Scientist: What is the target, and where does the antibody sit on it?

Colleague: It is a DUF2835 domain-containing protein from Gammaproteobacteria. The antibody Fv sits on a site made mostly of strands, with neighbouring loops and part of a helix. All structures and binding outcomes here are computer predictions, not measurements.

Scientist: Here is the target sequence: MLNEVRFGLRISAEEYLRYYRGQARDALVTATDGRKVRFPAAALRRHVTREGISGFFVLRYDNRGKFHSLEREA

And here is the starting Fv: VH: QITLKESGPTLVKPTQTLTLTCTVSGFSLSSKLVNWIRQPPGKALEWLGVITPLGSTYYNAAFMSRLTITKDNSKNQVVLTMNNMDPVDTATYYCARLELLSLAYTFDYWGQGTLVTVSS VL: DIQMTQSPSSLSASVGDRVTITCKASQDIKNVVAWYQQKPGKAPKLLIYDASSRYTGVPDRFSGSGYGTDFTFTISSLQPEDIATYFCQQNYILPFTFGQGTKLEIK

Numbering runs sequentially along each chain, and each mutant is compared with the baseline, the best design so far. What happens with light-chain K30Q and N31D together?

Colleague: The mutant is predicted to bind more weakly. Light-chain K30 forms a salt bridge with target E15, while light-chain N31 grazes target R10. The mutant has no reliable pose. Removing a positive charge near E15 and adding a negative one may be unfavorable, but the two effects cannot be separated here.

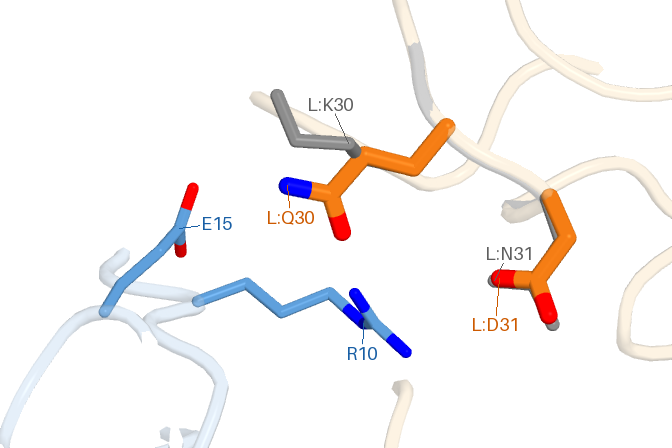
Light-chain K30Q and N31D are overlaid on the baseline pose near target R10 and E15, with old side chains gray, new ones orange and target residues blue. Here and below, any dashes link polar atoms that lie close in one sampled model; the text counts only contacts that most of the models share.

Scientist: What about heavy-chain L103Y?

Colleague: It is predicted to be neutral, so leucine stays. Both residues make backbone hydrogen bonds to target R10 and S54 and rest against target E51. Tyrosine adds a hydrogen bond to E51 without evident benefit.

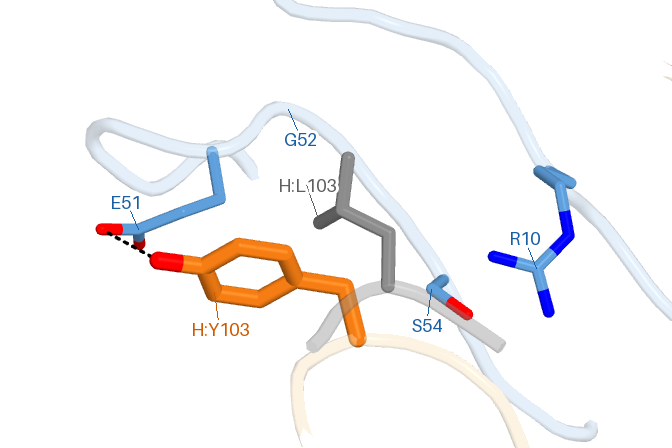
Heavy-chain L103Y is shown with target R10, E51 and S54.

Scientist: And heavy-chain P53I?

Colleague: Computed binding goes down. The proline only brushes target A74, and the mutant cannot be placed with confidence. So slight a contact explains little, though proline's rigid ring may help shape CDR-H2.

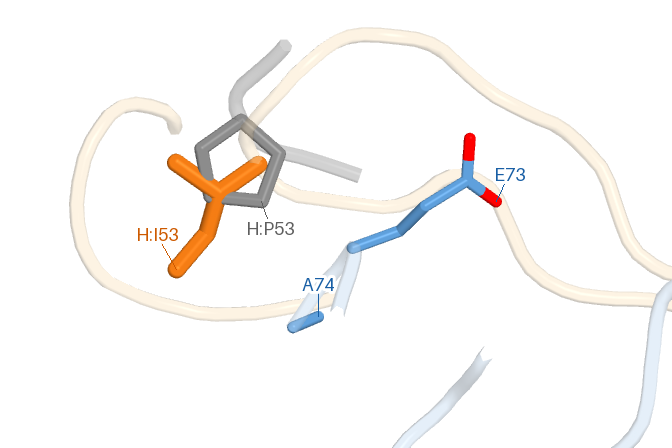
Heavy-chain P53I appears beside target E73 and A74.

Scientist: How does heavy-chain Y105N fare?

Colleague: It is expected to hurt. This CDR-H3 tyrosine lies against target F56 and A74 and hydrogen-bonds to the A74 backbone. The mutant's pose is uncertain, but asparagine is probably too small and polar to replace the ring.

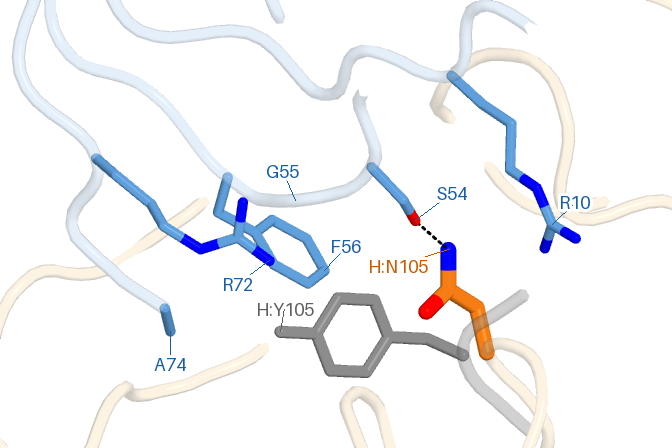
Heavy-chain Y105N is drawn with target G55, F56 and A74.

Scientist: What does heavy-chain S56R do?

Colleague: Computed binding is about the same, and the baseline stands. Serine hydrogen-bonds to target E73. Arginine packs there and forms a salt bridge, but also approaches target R6 and R60, while heavy-chain Y105 loses its packing against target A74. Those costs may cancel the gain.

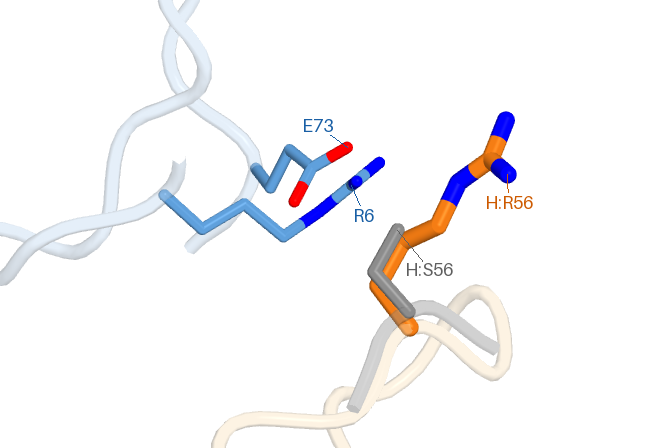
Heavy-chain S56R is shown with target R6 and E73.

Scientist: And heavy-chain L100F?

Colleague: It comes out level in the prediction and is not kept. Leucine has no consistent target contact, and phenylalanine only skims target S54. Light-chain Y92 gains a backbone hydrogen bond to target R10, with no apparent payoff.

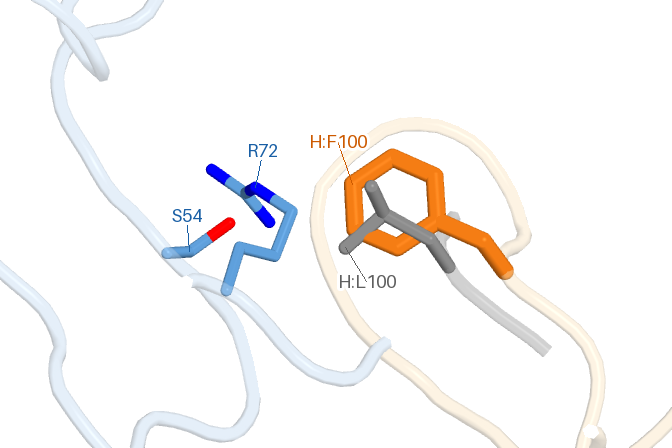
Heavy-chain L100F appears with target S54 and R72.

Scientist: What about heavy-chain Y58F?

Colleague: This mutant is predicted to bind more tightly and becomes the baseline. Tyrosine contacts target R6, F7, T32 and F56, and hydrogen-bonds to target E73 and the F57 backbone. Phenylalanine gives up those bonds and nestles against target R6, F56, F57 and E73. Heavy-chain T57 gains a backbone hydrogen bond to target R6, and heavy-chain S56 packs against target E73, although heavy-chain Y105 loses its packing with target A74. Dropping the hydroxyl may let CDR-H2 settle more comfortably.

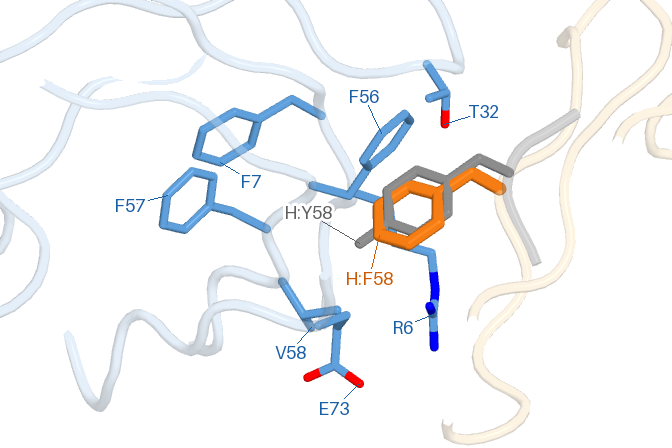
Heavy-chain Y58F is shown among target R6, F7, T32, F56, F57 and E73.

Scientist: How about heavy-chain L54K with light-chain V32Y?

Colleague: Computed binding goes up sharply, and both mutations are carried forward. Where leucine hardly reaches target E73, lysine packs against it and hydrogen-bonds to the backbone of target R72. Heavy-chain T52 also gains contact with E73. At light-chain position 32, both valine and tyrosine lie against target R10. Lysine plausibly suits its acidic neighbour, and a ring offers arginine a broader surface, but neither mutation can be credited alone.

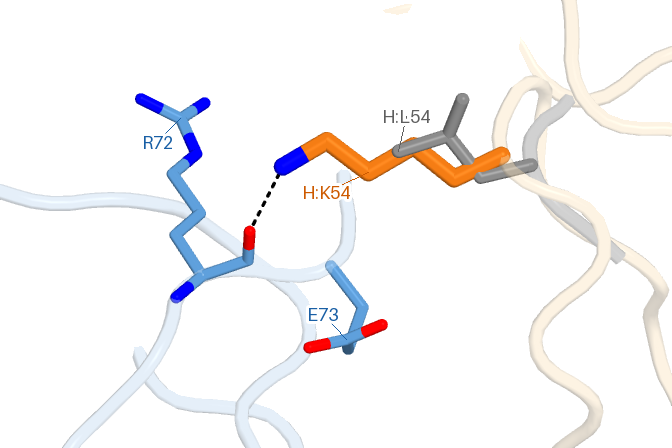
Heavy-chain L54K is drawn beside target R72 and E73.

Scientist: What happens with heavy-chain L103E?

Colleague: It is predicted to be strongly deleterious. In this baseline, leucine packs against target R10, E51 and S54. Glutamate loses that packing and the backbone bond to R10, keeping the one to S54. The salt bridge between light-chain D50 and target R10 also disappears. The new carboxylate sits close to target E51, so repulsion probably contributes.

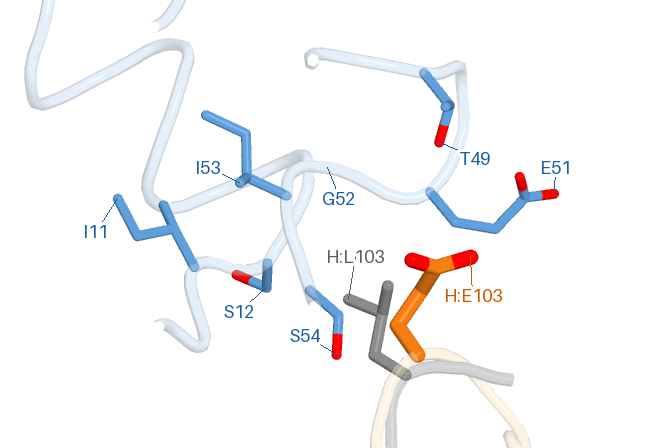
Heavy-chain L103E appears with target E51, G52 and S54.

Scientist: And light-chain F96Y?

Colleague: It comes out ahead in the prediction and joins the baseline. Phenylalanine in CDR-L3 rests against target F56, whereas tyrosine only grazes it, and heavy-chain Y105 loses contact with target S54. The contacts do not explain this gain.

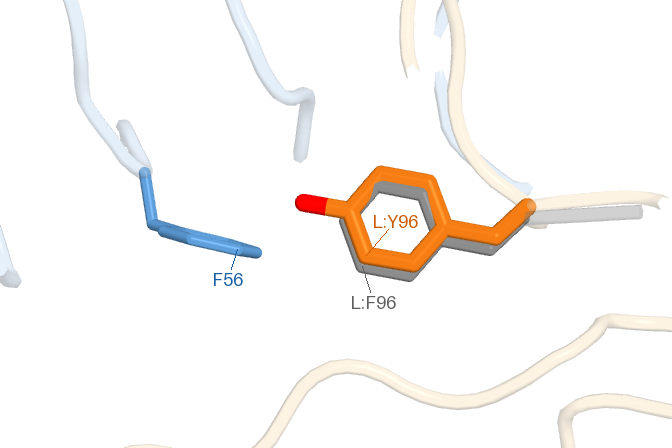
Light-chain F96Y is shown beside target F56.

Scientist: What does heavy-chain K54D do?

Colleague: The mutant is predicted to bind far more weakly. It has no dependable pose to compare with lysine's backbone bond to target R72 and packing against target E73. Aspartate's short side chain cannot donate that hydrogen bond and would likely repel E73.

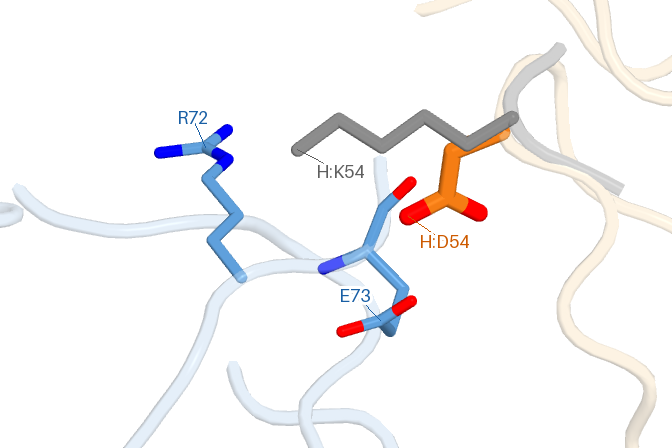
Heavy-chain K54D is overlaid on the baseline pose near target R72 and E73.

Scientist: How do heavy-chain A104G and light-chain Y32L fare together?

Colleague: Computed binding goes down steeply. Glycine, like alanine, just brushes target R10, and leucine, like tyrosine, packs against it. However, heavy-chain L103 loses its packing with R10, and light-chain K30 loses its salt bridge to target E15. A looser CDR-H3, the missing ring, or both could be responsible.

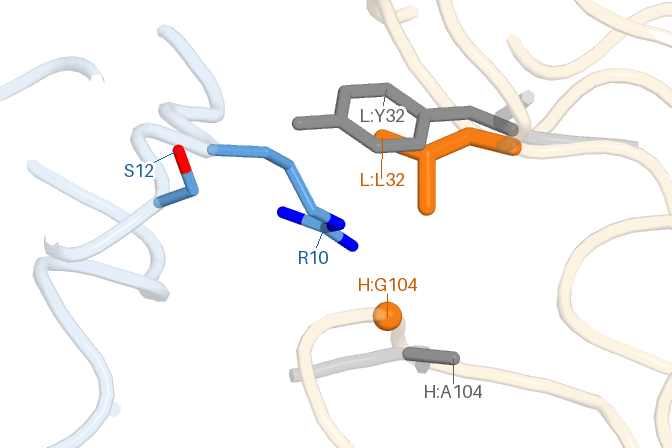
Light-chain Y32L and heavy-chain A104G appear with target R10 and S12.

Scientist: And heavy-chain T57Y with light-chain Y32N?

Colleague: The pair comes out behind in the prediction. Heavy-chain Y57 keeps the backbone bond to target R6 and adds packing, while light-chain N32 keeps contact with target R10 and adds a hydrogen bond. Heavy-chain Y105 also bonds to the backbone of target A74. But target E73 loses its packing with heavy-chain T52 and its hydrogen bond with heavy-chain S56, and light-chain K30 loses its salt bridge. These losses may outweigh the gains, though neither mutation can be singled out.

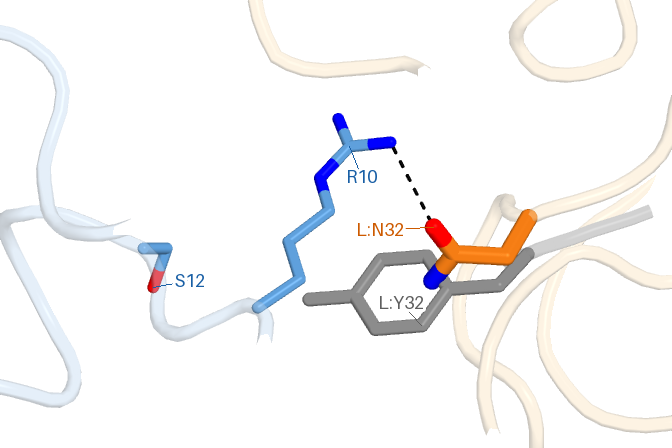
Light-chain Y32N is drawn with target R10 and S12.

Scientist: What about heavy-chain L103V?

Colleague: It is expected to hurt. Valine retains both backbone bonds and the contact with target E51, but not leucine's packing against target R10 and S54. Since tyrosine is tolerated in an earlier baseline, side-chain reach seems to matter.

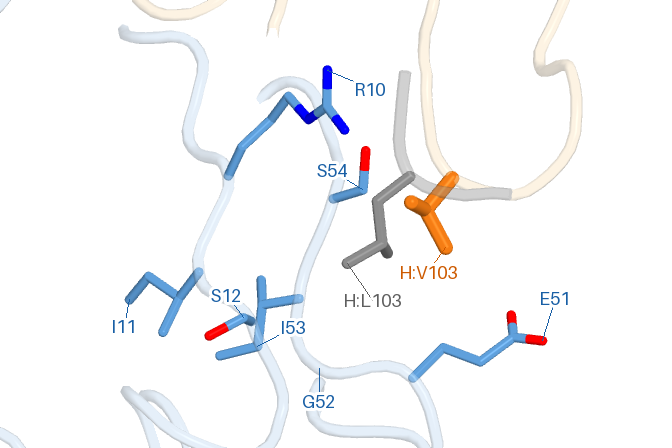
Heavy-chain L103V is shown with target R10, E51 and S54.

Scientist: And light-chain K30S?

Colleague: Computed binding goes down. Lysine's salt bridge to target E15 is lost, and serine finds no lasting contact. This single mutation suggests that the charge pair contributes.

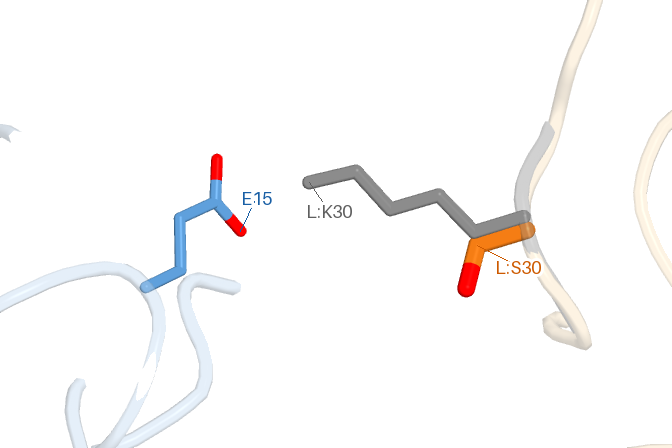
Light-chain K30S appears near target E15.

Scientist: How does heavy-chain F58W fare?

Colleague: It comes out far behind in the prediction. Tryptophan keeps phenylalanine's partners and adds target F7 and V58. Heavy-chain L103 gains contact with target G52, and heavy-chain Y105 bonds to the backbone of target A74. Yet heavy-chain T52 loses contact with target E73, and heavy-chain T57 loses its backbone bond to target R6. The bulkier ring may displace CDR-H2 despite touching more residues.

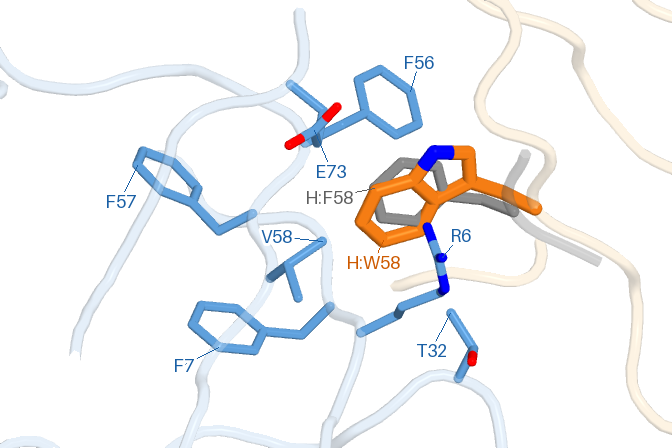
Heavy-chain F58W is shown among target R6, F7, F56, F57, V58 and E73.

Scientist: Which design is best overall?

Colleague: The one carrying heavy-chain L54K and Y58F with light-chain V32Y and F96Y. It is predicted to bind far more tightly than the start, with a confidently modelled interface.

Its sequence is: VH: QITLKESGPTLVKPTQTLTLTCTVSGFSLSSKLVNWIRQPPGKALEWLGVITPKGSTFYNAAFMSRLTITKDNSKNQVVLTMNNMDPVDTATYYCARLELLSLAYTFDYWGQGTLVTVSS VL: DIQMTQSPSSLSASVGDRVTITCKASQDIKNYVAWYQQKPGKAPKLLIYDASSRYTGVPDRFSGSGYGTDFTFTISSLQPEDIATYFCQQNYILPYTFGQGTKLEIK

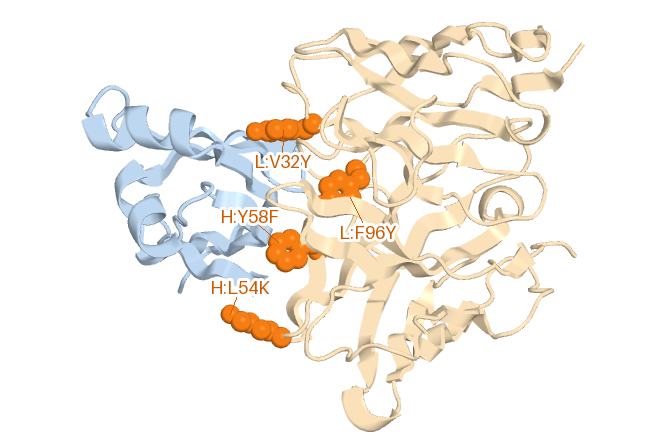
The final complex is shown with the target pale blue, the binder pale orange and side chains that differ from the start as orange spheres.

Scientist: So what does this target want from a binder?

Colleague: The predictions favor hydrophobic cover over target F56, supplied by heavy-chain L33, V50, F58, L98 and Y105 and light-chain L94. At heavy-chain position 58, they prefer phenylalanine to tyrosine or tryptophan. Around that core, they favor lysines near acidic residues: light-chain K30 by target E15, and heavy-chain K54 by target E73.

Near target R10, they favor an uncharged residue with enough reach at heavy-chain position 103, alongside light-chain D50 and Y32, although the evidence for that tyrosine comes only from paired mutations. Heavy-chain P53 and light-chain Y96 are also preferred, despite little direct contact.

The predictions argue against acidic side chains beside target E51 or E73, shorter ones at light-chain position 30 or heavy-chain positions 103 and 105, and extra bulk at heavy-chain position 58.